The surface covered by this binder is mostly helical, a patch of valine, isoleucine, leucine and phenylalanine side chains bordered by arginines and acidic residues. It belongs to an oligopeptide transport system ATP-binding protein from Candidatus Kryptonia. All structures and outcomes described here were computed, and none was checked by experiment.

Target sequence: MEKIRVRNLKKYFKVGGGLIKAVDGVDFSINEGEVYALVGESGSGKSTLGKLILKLIEPDEGEIFFNGINITRFSKEQMRPLRRKMQMIFQDPFTTFNPIYKIGNQIFESVKFHKVVEHSFVEDYVVQLMRFVALHPDILKKYPSQLSGGQLQRCAIVRAISLKPEFLICDEIVSALDVSIQVQIIELLKALKSELNLTVLFITHDIGVARRIADKVFVMRAGKIVESGIIEKIFYNPEHEYTKRLISSVLSIKTQGEN

The starting design, a 92-residue minibinder: GRTKDERWELFEEALKVLEKEMEKVEAEIERIFKKNGGKITEKEIEKVVKKAVKKVAKKYENYEEAEQIYEFLLSSALTKAFIFVSLLKEQQ

Folding the sequences together gives this model.
């Protein structure tokens, strides 16, 4: 069962006198209940592609399907009911939480707006989710600036899963974190994916991290998907030279003795 | 020092050791839950979890990563325990 399908998707940006082909004709599908990684270096088009799939930005060409429905030309009003079902977690949680409001207020308002549970149960529901991510509920009374990066990222995860989404994009959500926290977040996501029957697109520049969570991988370079397949096949038997370089850089860090 | 990949493997190994102890944790939680008429407090859950985590973490006390391993194991075990209690409440 295909959760997402993308056909000949393109997004170009005019910058100065030039043209950036951020996404330049990509085709793929994502199956329900699986984790796909989207891997590539900075500037490969990964984040742009993630935003296109969620219709946070509009494509220049091509088509996007969600649950078999062509959403490419949906208006903002038509997209509104889908926003609950399609969620994104951004790399820097400090940019997605309003610093002048407590964490809890921002999450409660979102749950109320989407009518996920009865308004009288919203606080208890969110408190339960905080416990599932191993955070004390008192954090809901704090402002974003009072939290560590790891704590705030767990709050961003709570906010996203509190809407009971069907499809979740994680955009570089562990890259700025210490290895021990990266492991914690990855294992948390695996547990939540199983309990909530999520379909996940995990965007990262680190194919080593992708290997720890993904079933399948898309390798992206210069706006195009240059290689794709089962993560084990791609990691151990890459065909494209770019993929080989990405894997080699992970192995080089390993042989240099980090920490 | 360990490479990033070696640290991932170390943490995954510690998690596997913890998973074996989690069977005992869940059994004890269920015992307390049934004894209390279908109820268990957060403090009771934490007490059972922390005891098991300390036991597993002791195997790694001489590692450079000892504190990080403890925090990782505690977080993982608490997540699993609270989910387990949620399932017990649904079965009533």
């Amino acid at each position: 069962m295909e959760k997402i399908r993308v056909r000949n998707l393109k997004k170009y940006f005019k910058v100065g006198g030039g043209l950036i082909k951020a996404v330049d004709g990509v085709d793929f599908s994502i199956n329900e209940g699986e984790v796909y990684a989207l891997v590539g270096e900075s500037g490969s088009g990964k984040s742009t592609l993630g935003k296109l799939i969620l219709k946070l930005i509009e494509p220049d060409e091509g088509e996007i399907f969600f649950n078999g429905i062509n959403i490419t030309r949906f208006s903002k009003e038509q997209m509104r009911p889908l926003r609950r079902k399609m969620q994104m977690i951004f790399q820097d949680p400090f940019t997605t939480f309003n610093p002048i409001y407590k964490i809890g207020n921002q999450i409660f308002e979102s749950v109320k707006f989407h009518k996920v549970v009865e308004h009288s149960f919203v606080e208890d529901y969110v408190v339960q989710l905080m416990r599932f991510v191993a955070l004390h509920p008192d954090i809901l009374k704090k402002y974003p600036s009072q939290l560590s990066g790891g704590q705030l990222q767990r709050c961003a995860i709570v906010r996203a899963i509190s809407l009971k989404p069907e499809f979740l994009i994680c955009d570089e959500i562990v890259s700025a974190l210490d290895v021990s926290i990266q492991v914690q977040i990855i294992e948390l996501l695996k547990a939540l994916k199983s309990e909530l029957n999520l379909t996940v697109l995990f965007i990262t520049h680190d194919i080593g991290v992708a290997r720890r969570i993904a079933d399948k991988v898309f390798v992206m370079r210069a706006g195009k998907i240059v290689e794709s397949g089962i993560i084990e096949k791609i990691f151990y038997n890459p065909e494209h030279e770019y993929t080989k370089r990405l894997i080699s850089s992970v192995l080089s860090i390993k042989t240099q003795g980090e920490n | 020092g360990r490479t990033k990949d070696e640290r991932w493997e170390l943490f995954e190994e510690a998690l596997k050791v913890l998973e074996k102890e989690m069977e005992k944790v869940e059994a004890e939680i269920e015992r307390i839950f049934k004894k209390n008429g279908g109820k268990i407090t957060e403090k009771e859950i934490e007490k059972v979890v922390k005891k098991a985590v300390k036991k597993v973490a002791k195997k790694y006390e001489n590692y450079e990563e000892a504190e990080q391993i403890y925090e990782f194991l505690l977080s993982s075990a608490l997540t699993k325990a609270f989910i387990f209690v949620s399932l017990l409440k649904e079965q009533q």

The binder met the target mainly through its first and third helices. Each round mutated the best design so far, called the parent sequence.

Round 1 tried F82L in the third helix, where Phe82 rested against the target's Arg131 and Phe132. With this mutation, the predicted association seemed to deteriorate, and the parent sequence stayed. Leu82 touched the target's His136 instead, and binder residues Gln68, Phe72 and Thr79 lost contacts too. An aromatic ring here probably helped seat the helix.

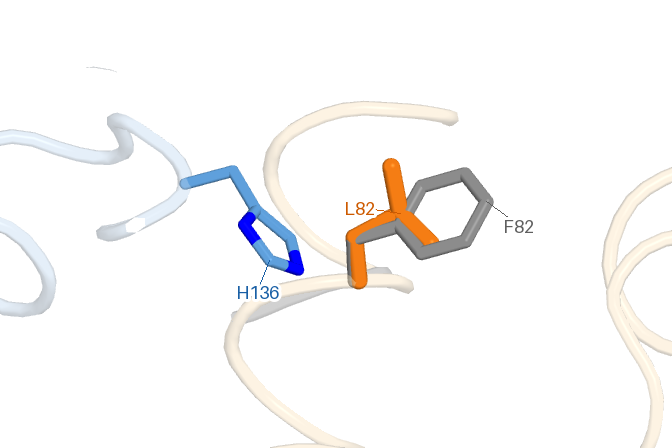
F82L near target His136, with the old binder laid onto the new pose, the old side chain in gray, the new one in orange and the target in blue. Dashes in these pictures mark polar contacts in a single prediction; some don't hold up in repeat predictions, and the text doesn't count them.

Round 2 made F11N in the first helix, replacing a ring that lay against the target's Ser180 and Val183. The prediction was that it might render the binder far less potent at binding, and it was dropped. No reliable bound arrangement emerged. A small, polar asparagine was probably a poor cover for the hydrophobic valine.

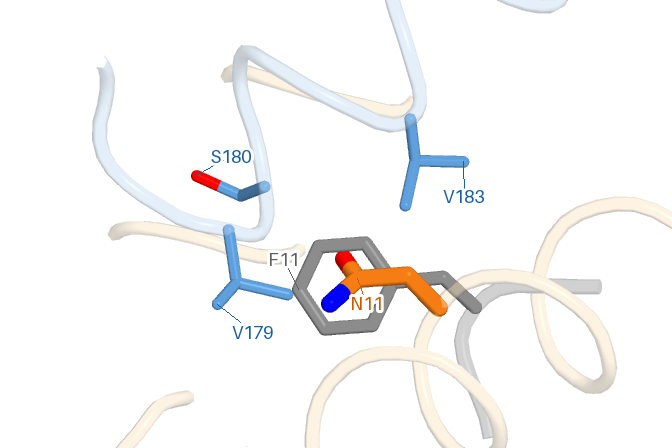
F11N with target Val179, Ser180 and Val183.

In round 3, S75P replaced a third-helix serine that hydrogen-bonded to the target's Arg154. The calculation flagged a possible affinity loss, so serine remained. Pro75 made no lasting target contact, and packing thinned at binder positions 72, 82 and 83, although the Phe72 backbone gained a hydrogen bond to the target's Gln184. Besides removing the hydroxyl, proline may have distorted the helix.

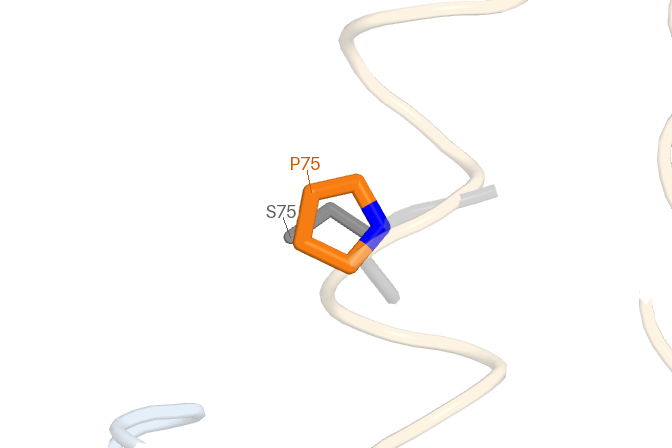
S75P, with the old binder laid onto the new pose and no target residue near enough to draw.

Round 4 tested R7N, at a first-helix arginine that only grazed the target's Val179. Given this mutation, binding was expected to diminish, and Arg7 was kept. The variant could not be placed on the target with confidence. So faint a contact hardly explains the result, though asparagine's low preference for helices may have mattered.

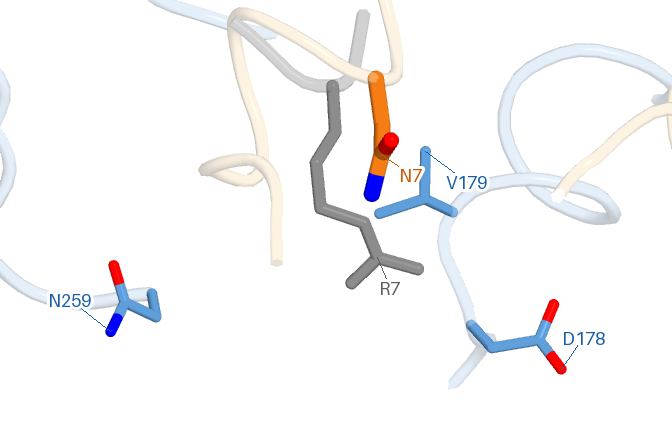
R7N with target Asp178, Val179 and Asn259.

Round 5 introduced I83F in the third helix, where Ile83 touched the target's Phe132 and Glu195. As a result, predicted affinity increased, and the variant became the parent sequence. Phe83 kept those partners and also reached Leu192, while the binder's Arg2 and Arg7 picked up contacts with the target's Thr255. The ring likely filled a hydrophobic recess more completely.

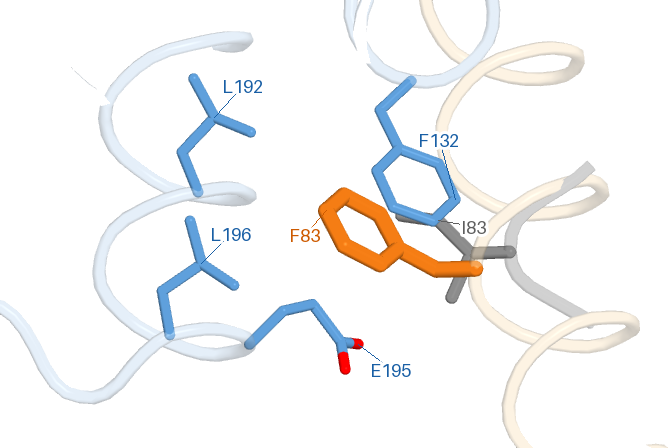
I83F with target Phe132, Leu192, Glu195 and Leu196.

In round 6, D5E lengthened a first-helix acid that formed salt bridges with the target's Arg211 and Arg212. With D5E, the modelled association seemed to improve, and the mutation was carried forward. Glu5 kept the negative charge suited to this basic edge, but in this structure it paired only with Arg212. The contacts did not explain the gain.

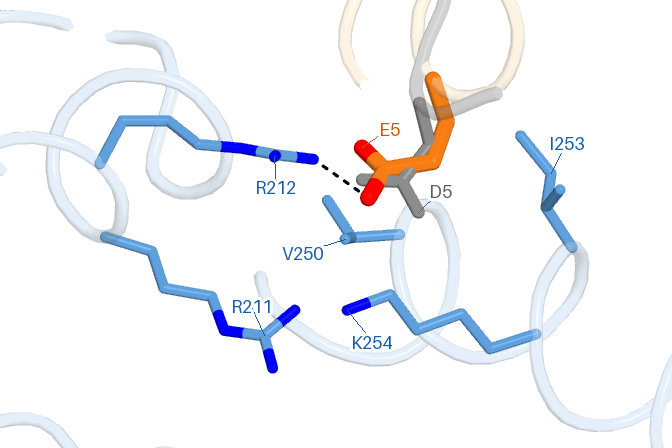
D5E with target residues including Arg211, Arg212 and Lys254.

Round 7 tried F83W, enlarging the ring that lay against the target's Phe132, Leu192 and Glu195. By the prediction, this might leave the binder far less potent at binding than the parent sequence, which kept Phe83. Trp83 retained Phe132 and Glu195 but lost Leu192, and the binder's Gln68 and Phe72 also gave up contacts. The indole was perhaps too bulky to settle where the phenyl ring had.

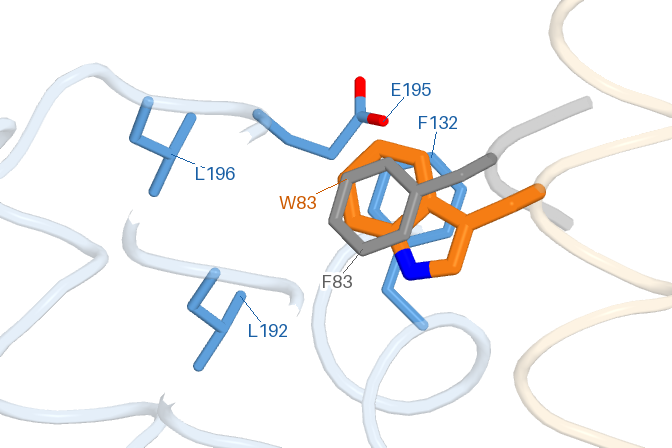
F83W with target Phe132, Leu192, Glu195 and Leu196.

Round 8 combined E26Y/F83I. Glu26, in the first helix, had no persistent target contact, while Phe83 met the target's Phe132, Leu192 and Glu195. The pair was flagged for a possible large loss of computed affinity and set aside. Tyr26 found no partner and Ile83 touched only Phe132, although the binder's Ser86 gained a hydrogen bond to the target's Gln128. Reduced packing at 83 would agree with round 5, but Tyr26 may have contributed too.

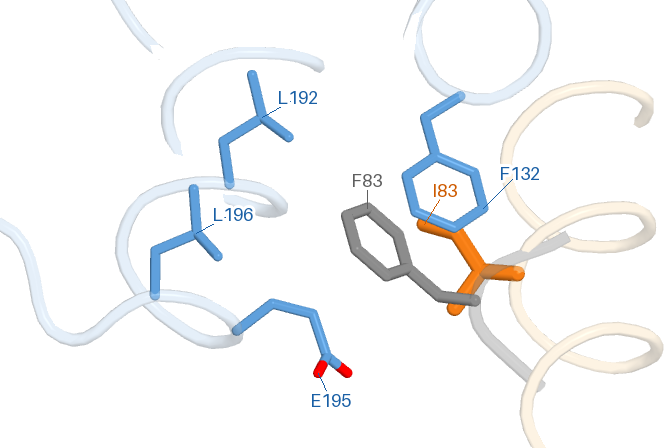
F83I with target Phe132, Leu192, Glu195 and Leu196.

Round 9 made S75M/T79F in the third helix. Ser75 hydrogen-bonded to the target's Arg154, and Thr79 both leaned on the target's Phe132 and hydrogen-bonded to its backbone. Given these mutations, the model expected greatly diminished binding, and neither was retained. There was no trustworthy pose to inspect. Swapping small hydroxyl-bearing residues for bulky nonpolar ones may have cost hydrogen bonds and crowded the interface, though their separate effects were unknown.

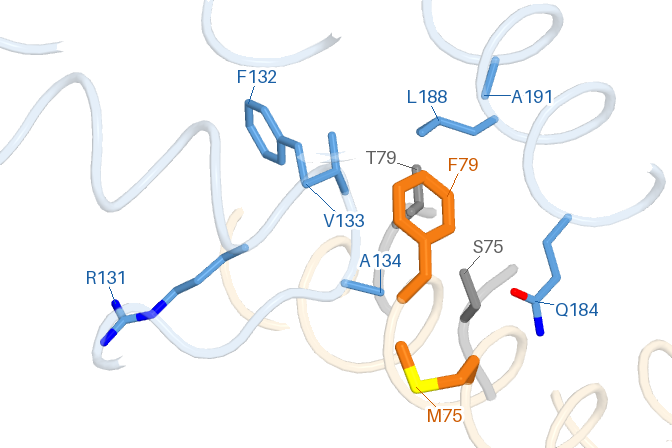
S75M/T79F with target residues including Phe132, Gln184 and Leu188.

In round 10, E9Q neutralized a first-helix glutamate that just brushed the target's Arg212. Predicted affinity held about level as a result, and the parent sequence was unchanged. Gln9 brushed the same arginine, suggesting that the charge at this peripheral position contributed little.

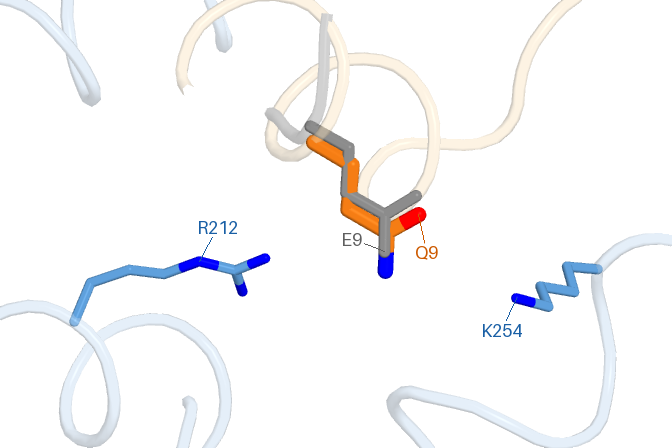
E9Q with target Arg212 and Lys254.

Round 11 paired E42Q/T79K. Glu42, in the second helix, lay against the target's Arg131 in a salt bridge, and Thr79 engaged the target's Phe132. With both mutations, the predicted association seemed to deteriorate sharply, so they were discarded. The complex could not be modelled confidently. Losing the charge pair, putting a long cation in threonine's place, or both could have been responsible.

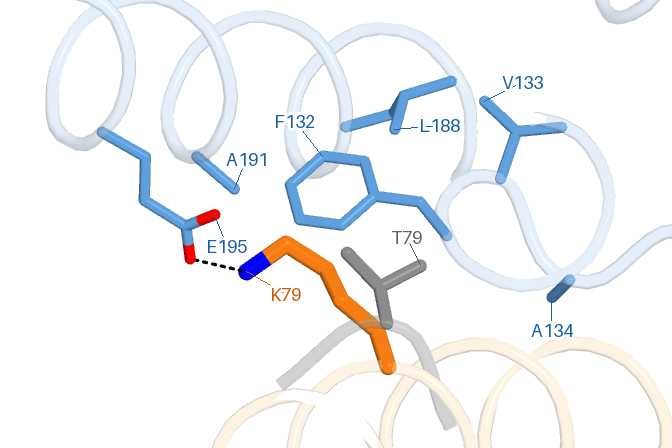
T79K with target residues including Phe132, Leu188 and Glu195.

Round 12 brought F72V/F82Y to the third helix. Phe72 contacted the target's Val183, Gln184 and Glu187, and Phe82 its Arg131 and Phe132. The calculation suggested that the pair might render the binder far more potent at binding, and both entered the parent sequence. Val72 touched Ser180, Val183 and Gln184, while Tyr82 kept the old ring's partners. The binder's Trp8 and Phe11 gained packing against the target's Val179, as did Ser75 against Gln184, and the binder's Glu12 no longer sat near the like-charged Glu187. A smaller residue at 72 may have let the helices settle more snugly, but neither mutation was tested alone.

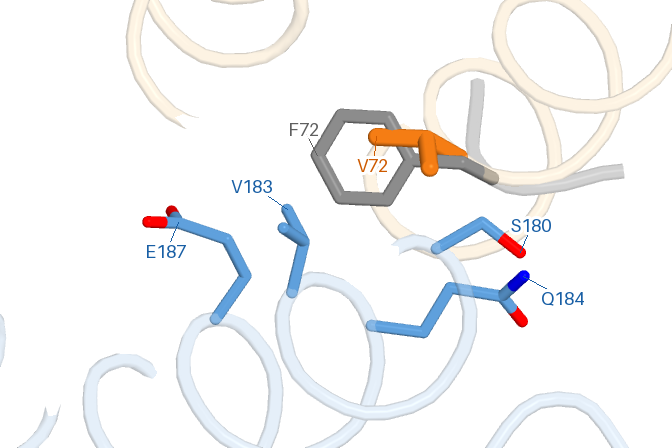
F72V with target Ser180, Val183, Gln184 and Glu187.

Round 13 tested T3E/E46Q. Thr3, in the opening loop, skimmed the target's Ile253, and Glu46, in the second helix, had no regular target partner. The flag here was for little or no change in predicted affinity, and the parent sequence stood. Neither new residue held a target contact, and the binder's Arg7 replaced Trp8 against the target's Val179. Both mutated sites were probably too peripheral to matter much.

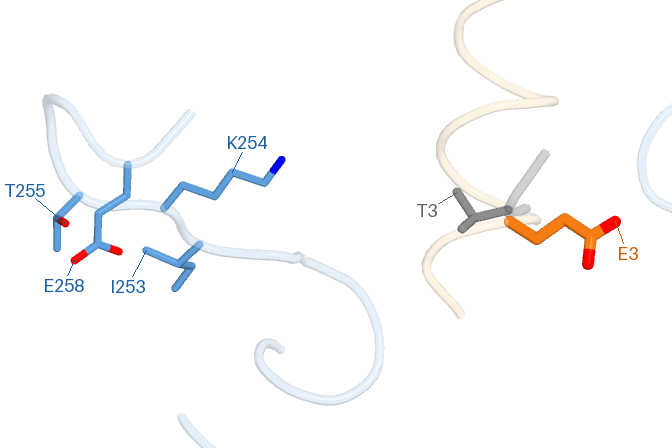
T3E with target Ile253, Lys254, Thr255 and Glu258.

Round 14 applied E5D to a glutamate that, in the current parent sequence, bridged to the target's Arg211 and Arg212. Given this reversal, binding was expected to be essentially unaltered, and Glu5 stayed. Asp5 paired with the same arginines, while the binder's Trp8 lost contact with the target's Val179. Either acid apparently served here, so the advantage in round 6 may have depended on the surrounding sequence.

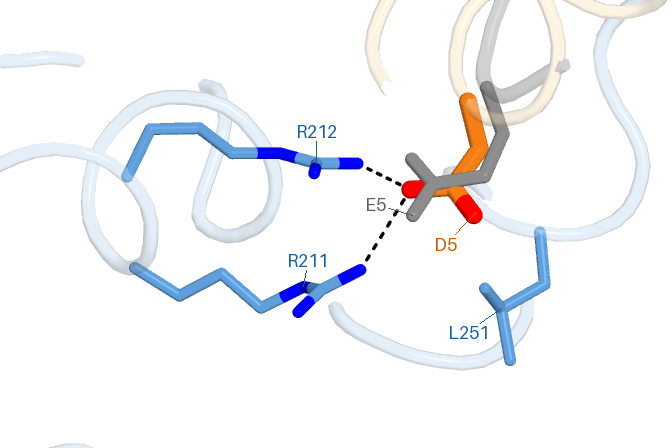
E5D with target Arg211, Arg212 and Leu251.

Round 15 made Q91K near the end of the third helix, where Gln91 had no stable target contact. Computed affinity held roughly steady as a result, and the mutation was not adopted. Lys91 also found no partner, which likely left its charge with little influence.

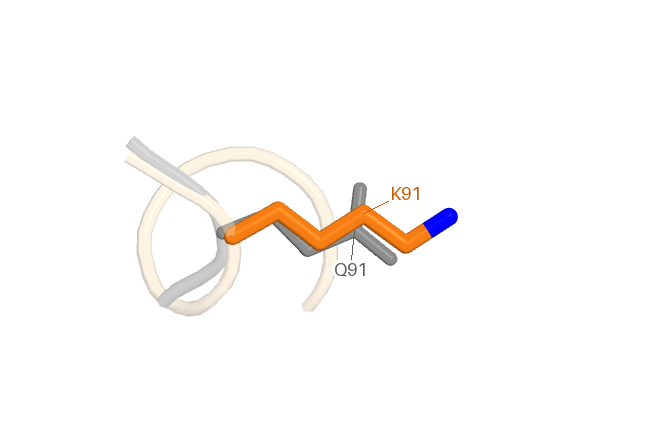
Q91K, with no target residue near enough to draw.

The best design overall carried D5E/F72V/F82Y/I83F. It had a confidently modelled interface and was predicted to bind far better than the start.

Its sequence: GRTKEERWELFEEALKVLEKEMEKVEAEIERIFKKNGGKITEKEIEKVVKKAVKKVAKKYENYEEAEQIYEVLLSSALTKAYFFVSLLKEQQ

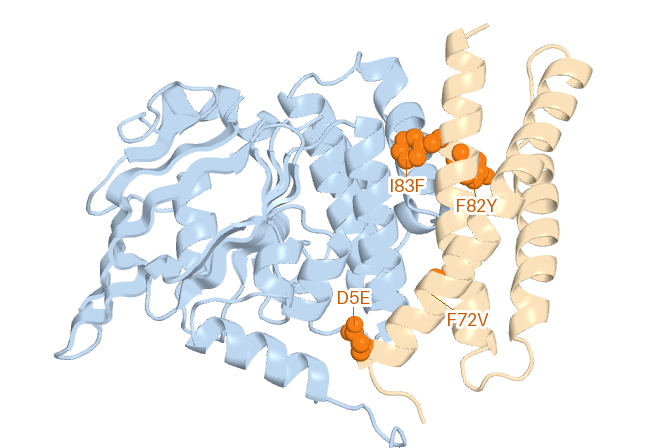
The whole final complex, with the target in pale blue, the binder in pale orange and the side chains that differ from the start as orange spheres.

For this target, the predictions favor hydrophobic cover over two areas. Around the target's Val179 and Val183, that means the binder's aromatic Trp8 and Phe11, alongside a compact Val72. Around the target's Phe132, it means an aromatic ring at binder position 82 and phenylalanine at 83, which reached the target's Leu192 where isoleucine and tryptophan did not. Val72 and Tyr82 are supported only as a pair.

The favored designs also keep the small hydroxyl residues Ser75 and Thr79, for hydrogen bonds to the target's Arg154 and Phe132 backbone. They place acids at binder positions 5 and 12 by the target's Arg211 and Arg212, and at 42 opposite its Arg131. The predictions argue against asparagine at binder position 7 or 11, proline at 75, leucine at 82 and tryptophan at 83, and against the combinations that put a bulky or charged residue at 79. The changes tried at peripheral positions 3, 9, 46 and 91 made little predicted difference.